# Nanobody mutations against UPF0102 protein CVT93_04115

The target is UPF0102 protein CVT93_04115, from unclassified Bacteroidota.

Target sequence: MMQRSDRGETGRIGEREAERFLHKEGLKTLDKNWRAGHREIDLIMEGVDGIHFVEVRTLRVPNIHEPFESITRKKQMLLMSAARAYLASRRLYNEAIFDIVSVVLNGDKAEIQYFPDAFSPDW

Starting nanobody, numbered sequentially along the chain: QVQLVESGGGLVQAGGSLRLSCAASGSISSVILMGWYRQAPGKQRELVAVIASSGSTNYADSVEGRSTISSDNAKNTVYLQLSSLKPEDTAVYYCNALVKILGGPNPLQQYWGQGTQVTVSS

The two are predicted to dock like this:
Amino acid sequence: MMQRSDRGETGRIGEREAERFLHKEGLKTLDKNWRAGHREIDLIMEGVDGIHFVEVRTLRVPNIHEPFESITRKKQMLLMSAARAYLASRRLYNEAIFDIVSVVLNGDKAEIQYFPDAFSPDW
Amino acid sequence: QVQLVESGGGLVQAGGSLRLSCAASGSISSVILMGWYRQAPGKQRELVAVIASSGSTNYADSVEGRSTISSDNAKNTVYLQLSSLKPEDTAVYYCNALVKILGGPNPLQQYWGQGTQVTVSS
Repeated sequence: MMQRSDRGETGRIGEREAERFLHKEGLKTLDKNWRAGHREIDLIMEGVDGIHFVEVRTLRVPNIHEPFESITRKKQMLLMSAARAYLASRRLYNEAIFDIVSVVLNGDKAEIQYFPDAFSPDW
Repeated sequence: QVQLVESGGGLVQAGGSLRLSCAASGSISSVILMGWYRQAPGKQRELVAVIASSGSTNYADSVEGRSTISSDNAKNTVYLQLSSLKPEDTAVYYCNALVKILGGPNPLQQYWGQGTQVTVSS
């Protein structure tokens, strides 16, 4: 029988809304939910300025019990490690750009906050 | 740092009205969503009403038709007008805000007020 967590469904909706938004920003999807071991990237998008590695954070209203937490430096480093692996696996030399998209689901509406180039690799 | 300052709570007779205010202050770039939740003794905290910066609203069924949420975005302030108050509306009312912080590319941050008591007597 269907046993789907609200978190799983919320996350999928948020990623879809984020991807739709980023398409309007002129980016093209290369990969979604890319995994290599324990490393995971929500969206990988191609822009004229490079390849955007996107972290999507989603909150559904009402959300009383889970804070909408900021992205830690540890999480940023994990995403940068995953992006390096992706580029190597595809033999890509493009500039790596790290974005955050925050999605707030308020009824039927998605409120998007886009943080392009939110943090930088030290490589 | 962001602070939420609530006002407008108190004792009201049944059938009366009340206006709650909540102002967000501090290092705020923009307010994304603000609103009100409430918690009665022995019950879970529940949504009352929220308003997004877009103007989009969401009301709990229990107060729809008896409440109006509005915002003054220039002051980062939200207002909740409650009317036709009932003893069942007795609760601590908490302001909640989801804000974008000044400085740096941080994700959104969520803050809660300390709460203001609303008591509806017959």

All structures and binding outcomes here are computed predictions, not measurements.

## Trial 1: Gln110Arg

What does Gln110Arg do in the binder's CDR3?

Result: Predicted binding is greatly reduced. Gln110 grazes target Asn63, Glu66, Pro67 and Phe68, while the mutant cannot be docked reliably. A long, charged side chain may fit poorly here, despite the nearby glutamate.

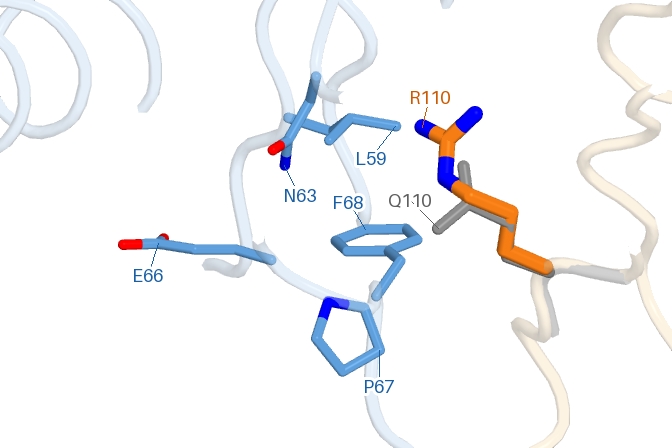
Gln110Arg overlaid on the baseline pose, with the old side chain gray, the new one orange, and target residues including Asn63, Glu66 and Phe68 blue. Here and below, any dashes link polar atoms that lie close in one sampled model; the text goes by what most predictions agree on, which may be fewer bonds.

## Trial 2: Ser54Asn/Pro105Leu

How does Ser54Asn/Pro105Leu, spanning CDR2 and CDR3, fare?

Result: It brings a large predicted loss. In the baseline, Ser54 hydrogen-bonds to target Glu111, and Pro105 brushes target Ile100 and Ala118. The variant has no dependable pose, and neither mutation can be blamed alone.

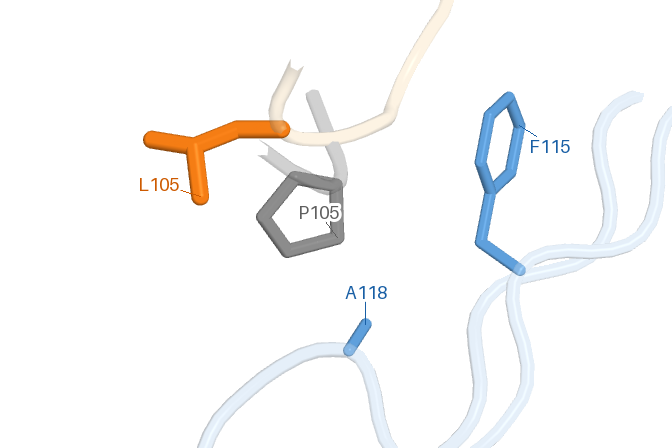
Pro105Leu with target Phe115 and Ala118.

## Trial 3: Ser54Arg

What if Ser54Arg places a positive charge near target Glu111?

Result: The nanobody is predicted to bind far more weakly. Serine hydrogen-bonds to that glutamate, and although arginine could in principle form a salt bridge, no convincing complex emerges. The site may lack room for it.

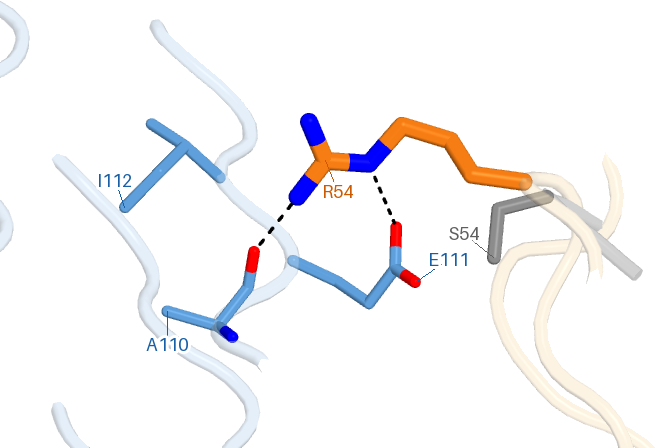
Ser54Arg with target Ala110, Glu111 and Ile112.

## Trial 4: Ala52His

How does CDR2 respond to Ala52His?

Result: The mutation is predicted to be strongly deleterious. Alanine's methyl group rests against target Glu111, but with histidine the binder's placement is uncertain. A rigid, polar ring may be hard to accommodate.

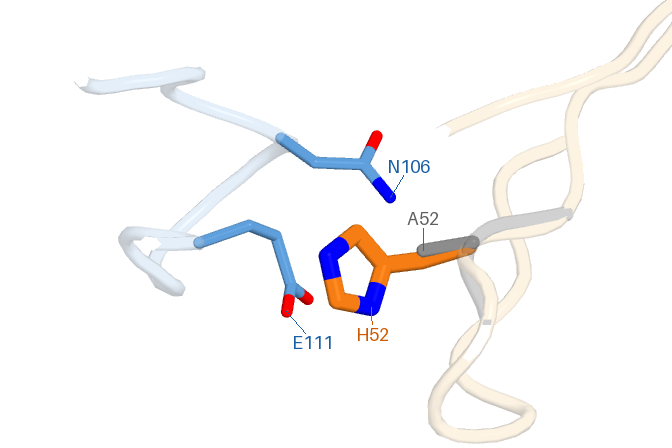
Ala52His overlaid on the baseline pose, with target Asn106 and Glu111.

## Trial 5: Pro107Leu

What follows from Pro107Leu in CDR3?

Result: Predicted binding is improved, and this becomes the baseline. Proline only skims target Phe115, whereas leucine packs against target Ser70. Elsewhere, binder Ser56 gains a hydrogen bond to target Asn106 and contact with target Lys109, and binder Asn106 meets target Phe115. A freer backbone and a longer side chain may help the loop settle.

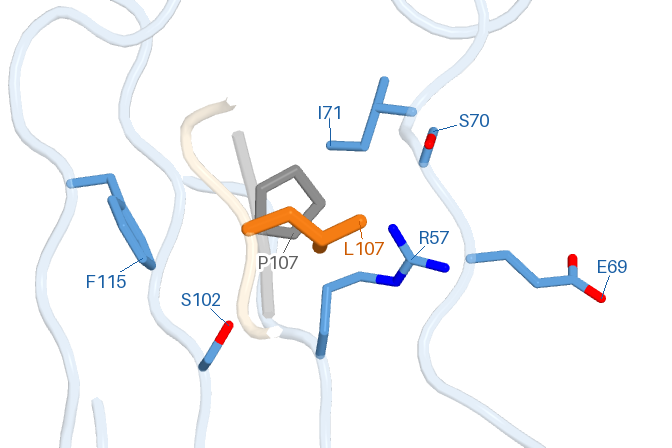
Pro107Leu with target residues including Ser70, Ile71 and Phe115.

## Trial 6: Ser56Gly/Leu107Ile

What happens when Ser56Gly/Leu107Ile trims CDR2 and moves a side-chain branch in CDR3?

Result: The pair badly underperforms in silico. Ser56's hydrogen bonds to target Asn106 and packing with target Lys109 give way to glancing contact with target Pro62. The binder docks differently, with residue 107 leaving target Ser70 for Phe21 and Ile112. Either mutation could be responsible.

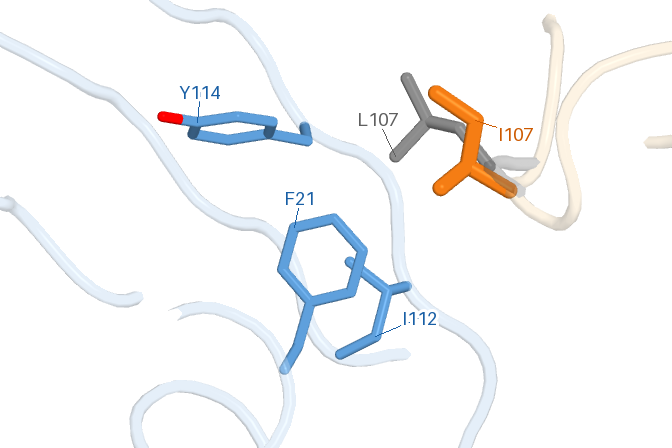
Leu107Ile with target Phe21, Ile112 and Tyr114, the old binder overlaid on the new pose.

## Trial 7: Ser56Tyr/Thr57Ser

What is the effect of Ser56Tyr/Thr57Ser in CDR2?

Result: Predicted binding falls sharply. Baseline Ser56 hydrogen-bonds to target Asn106, which binder Thr57 lightly touches. Tyrosine may crowd this polar contact, but there is no reliable structure of the variant, and the two mutations are not separated.

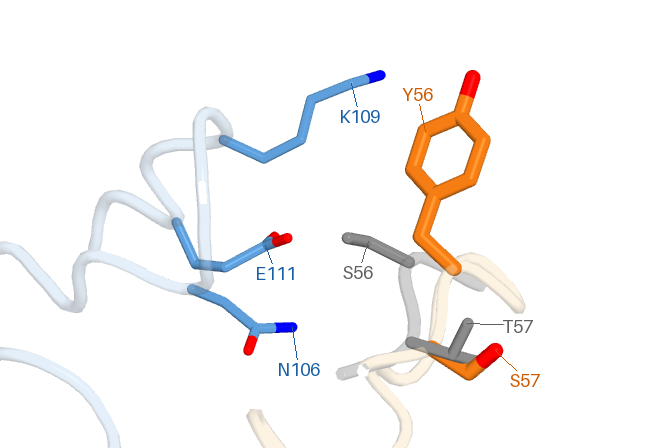
Ser56Tyr/Thr57Ser overlaid on the baseline pose, with target Asn106, Lys109 and Glu111.

## Trial 8: Ile32Glu

How does Ile32Glu in CDR1 affect the design?

Result: Much weaker binding is predicted. Isoleucine makes faint contact with target Glu111 and Gln113, and the mutant finds no well-defined pose. Repulsion between the two glutamates is a plausible cause.

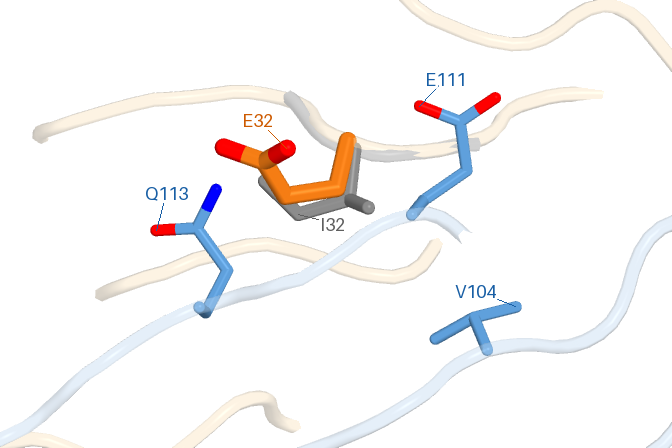
Ile32Glu overlaid on the baseline pose, with target Val104, Glu111 and Gln113.

## Trial 9: Gln110Glu

What if Gln110Glu turns this CDR3 amide into an acid?

Result: Predicted binding is reduced. Residue 110 stays peripheral, grazing target Asn63 and Phe68 instead of Asn63 and Pro67. Binder Leu107 gains packing with target Ile100, but binder Ser56 loses a hydrogen bond to target Asn106. Together with Gln110Arg, this suggests that neither charge suits the position.

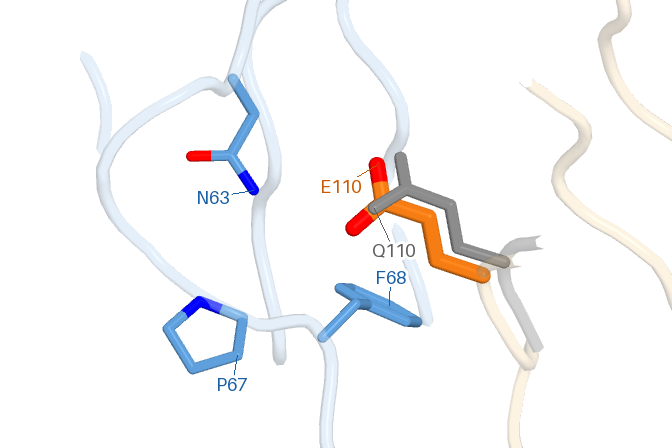
Gln110Glu with target Asn63, Pro67 and Phe68.

## Trial 10: Asn58His/Asn106Glu

What comes of Asn58His/Asn106Glu in CDR2 and CDR3?

Result: The predicted loss is large. Binder Asn58 hydrogen-bonds to target Asn106, whereas histidine merely brushes that area. Binder Glu106 still lies against target Phe115 and Ala118 but lacks asparagine's hydrogen bond to the Ala118 backbone. Binder Ser56 also loses a bond to target Asn106, and binder Leu98 its packing with target Phe68. The missing hydrogen bonds probably contribute, though each mutation's share is unknown.

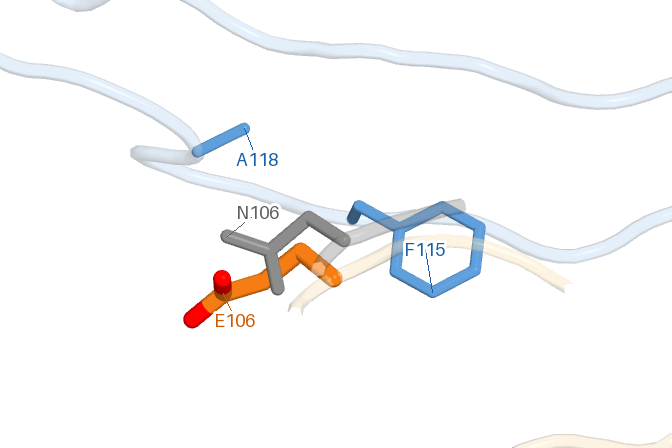
Binder Asn106Glu with target Phe115 and Ala118.

## Trial 11: Leu98Ser

How does Leu98Ser in CDR3 turn out?

Result: It is predicted to be highly deleterious. Leucine nestles against target Phe68 and Val104, while serine yields no trustworthy complex. A small, polar side chain presumably cannot cover this hydrophobic patch.

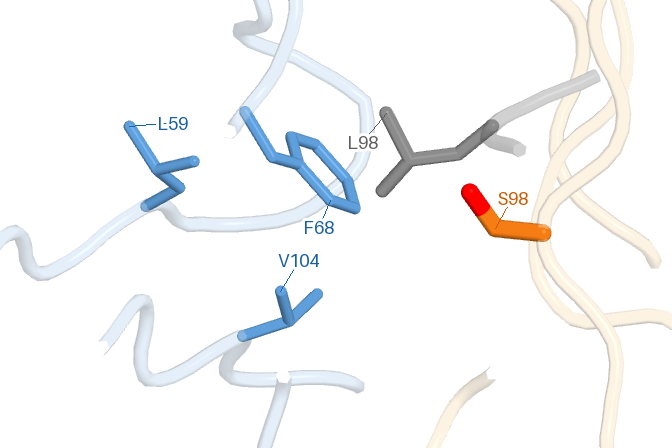
Leu98Ser with target Leu59, Phe68 and Val104.

## Trial 12: Lys100Phe

What does Lys100Phe change in CDR3?

Result: The variant is predicted to bind more tightly and becomes the baseline. Lysine contacts target Phe115, and phenylalanine reaches Ala118 too, probably a better match for this nonpolar surface. The pose shifts: binder Ser30 and the Val31 backbone hydrogen-bond to target Gln113, and Ser30 meets target Phe115. In exchange, binder Ser56 loses its backbone bond to target Asn106 and packing with Lys109, and binder Leu98 no longer packs against target Val104.

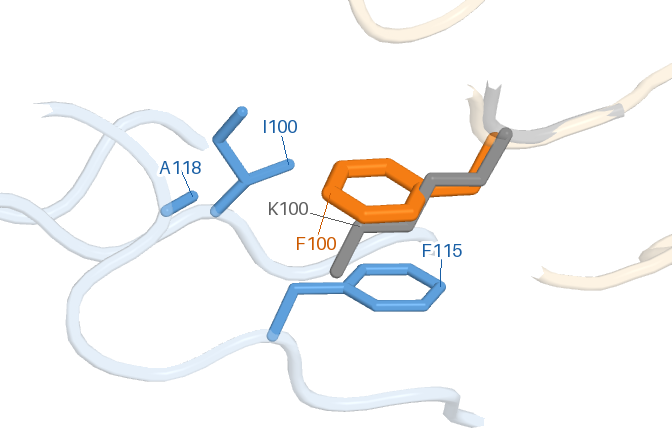
Lys100Phe with target Ile100, Phe115 and Ala118, the old binder overlaid on the new pose.

## Trial 13: Leu33Trp

What happens when Leu33Trp enlarges a CDR1 side chain?

Result: The mutant underperforms in silico. Leucine sits against target Val104, and tryptophan reaches target Leu59 as well. These contacts do not explain the loss.

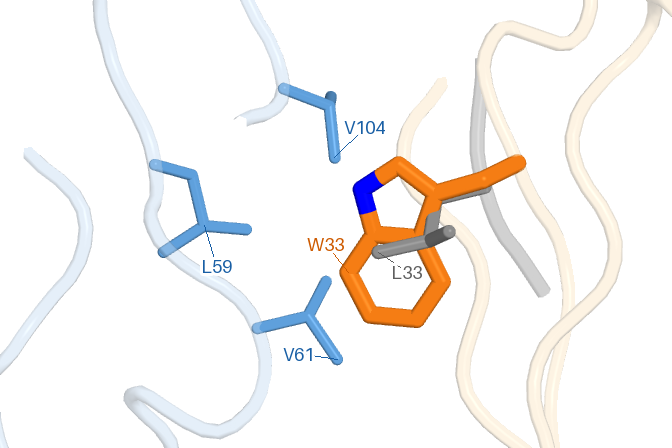
Leu33Trp with target Leu59, Val61 and Val104.

## Trial 14: Ala52Leu/Leu102Lys

How does Ala52Leu/Leu102Lys, in CDR2 and CDR3, compare with the baseline?

Result: It gives a predicted gain, and both mutations are carried forward. Ala52 by now has no consistent contact, while leucine packs against target Val104 and Glu111, perhaps filling space that histidine suits poorly. Binder residue 102 trades packing with target Ala118 for a hydrogen bond to the target's Asp117 backbone. Neither mutation can be credited alone.

Elsewhere, the binder's Pro105 backbone bonds to target Gln76, and binder Gln109 meets target Ser70. Hydrogen bonds from binder Ser30 to target Gln113 and from the binder's Leu108 backbone to target Ser70 disappear.

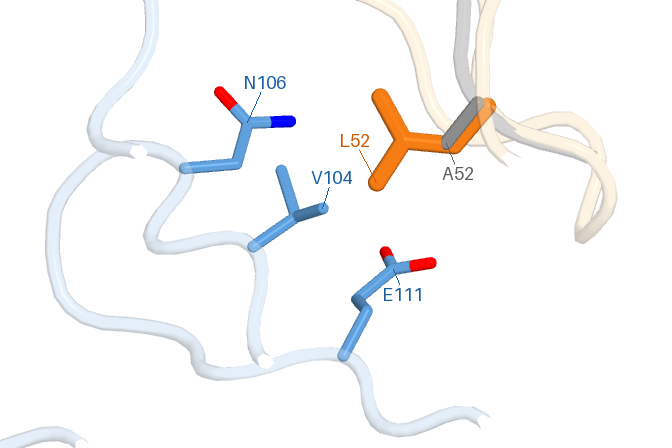
Ala52Leu with target Val104, Asn106 and Glu111.

## Trial 15: Ile32Val

What is the effect of Ile32Val in CDR1?

Result: Predicted binding is essentially unchanged, so the baseline stays. Isoleucine leans on target Phe115, and valine on target Gln113. The position seems to tolerate a smaller hydrophobic residue better than an acid.

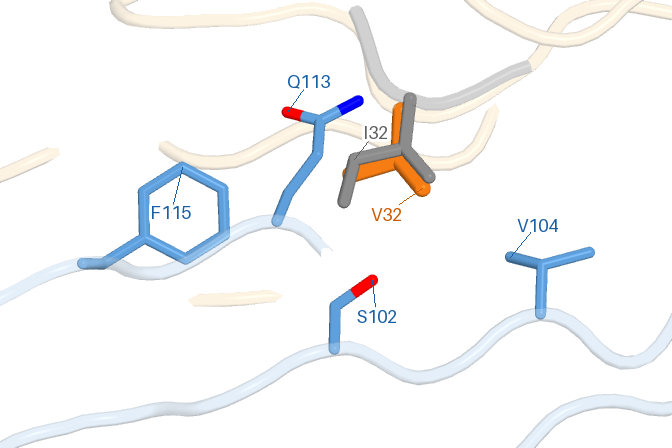
Ile32Val with target Ser102, Val104, Gln113 and Phe115.

## Trial 16: Ser54Thr

What if Ser54Thr adds a methyl group in CDR2?

Result: The mutation is predicted to be neutral and is not kept. Both residues hydrogen-bond to target Glu111, consistent with their shared hydroxyl group.

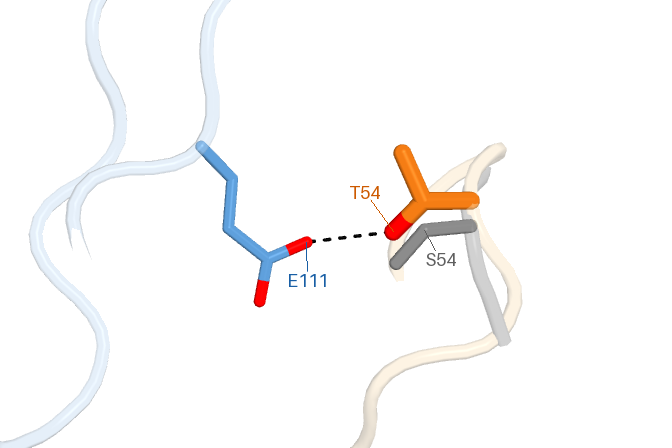
Ser54Thr with target Glu111.

## Trial 17: Ser30Thr/Gln110Thr

How does Ser30Thr/Gln110Thr, in CDR1 and CDR3, perform?

Result: It roughly matches the baseline in silico and is not adopted. Residue 30 keeps its packing with target Phe115, residue 110 loosens against target Phe68, and binder Pro105 loses its backbone bond to target Gln76. Threonine may be tolerated at 110 because it is uncharged.

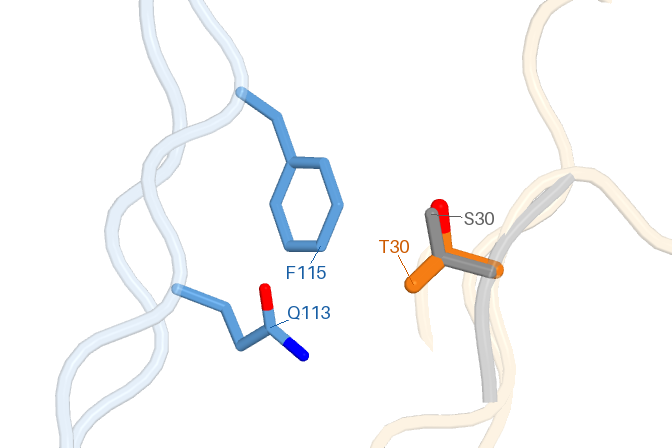
Ser30Thr with target Gln113 and Phe115.

## Trial 18: Ser54Gly

What happens when Ser54Gly removes this CDR2 side chain?

Result: Predicted binding is about the same, and the baseline stands. The hydrogen bond to target Glu111 fades to a light touch, and binder Gln109 loses its packing with target Ser70. Binder Ser30 and Ser56 gain bonds to target Gln113 and Asn106, respectively, and may compensate. Small size appears to matter more at 54 than the bond itself.

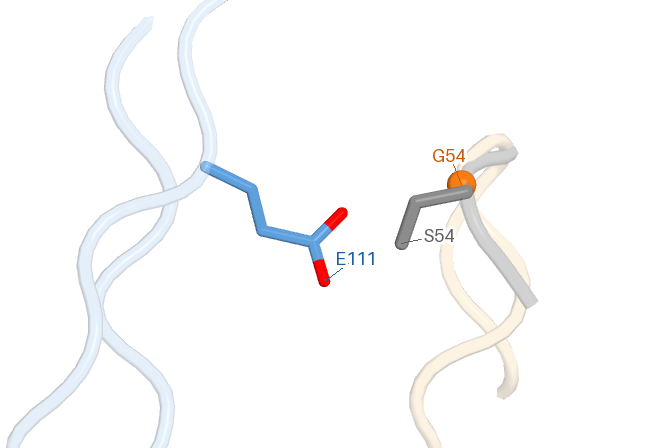
Ser54Gly with target Glu111.

## Which design is best overall?

The trial 14 design, carrying Ala52Leu/Lys100Phe/Leu102Lys/Pro107Leu, is predicted to bind far more tightly than the start, and its interface is modelled with confidence.

Final sequence: QVQLVESGGGLVQAGGSLRLSCAASGSISSVILMGWYRQAPGKQRELVAVILSSGSTNYADSVEGRSTISSDNAKNTVYLQLSSLKPEDTAVYYCNALVFIKGGPNLLQQYWGQGTQVTVSS

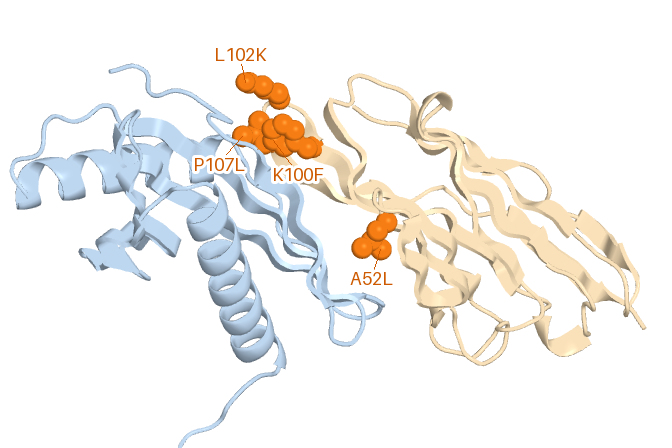
The final complex, with the target pale blue, the binder pale orange, and side chains that differ from the start as orange spheres.

## What does this target want from a binder?

The predictions favor hydrophobic side chains at the heart of CDR3. Binder Leu98 and Leu108 cover target Phe68, binder Phe100 lies on target Phe115 and Ala118, and binder Leu107 meets target Gln76, Ile100, Ala118 and Phe119. The loop's backbone also hydrogen-bonds to target Ile71, Arg73 and Gln76.

Leucines at binder positions 33 and 52 cover target Val104, with Leu52 favored as a pair with Lys102. Polar residues complete the modelled interface: binder Asn58 and the Thr57 backbone bond to target Asn106, binder Ser54 and Ser56 to target Glu111, and binder Ser53 to target Gln113. On the binder, the predictions also favor a small residue at 54, an aliphatic one at 32 and an uncharged one at 110.

They argue against charge at binder position 110, glutamate at 32, tryptophan at 33, histidine at 52, arginine at 54 and serine at 98. Replacing binder Ser56, Asn58 or Asn106 also looks risky, although that evidence comes only from paired mutations.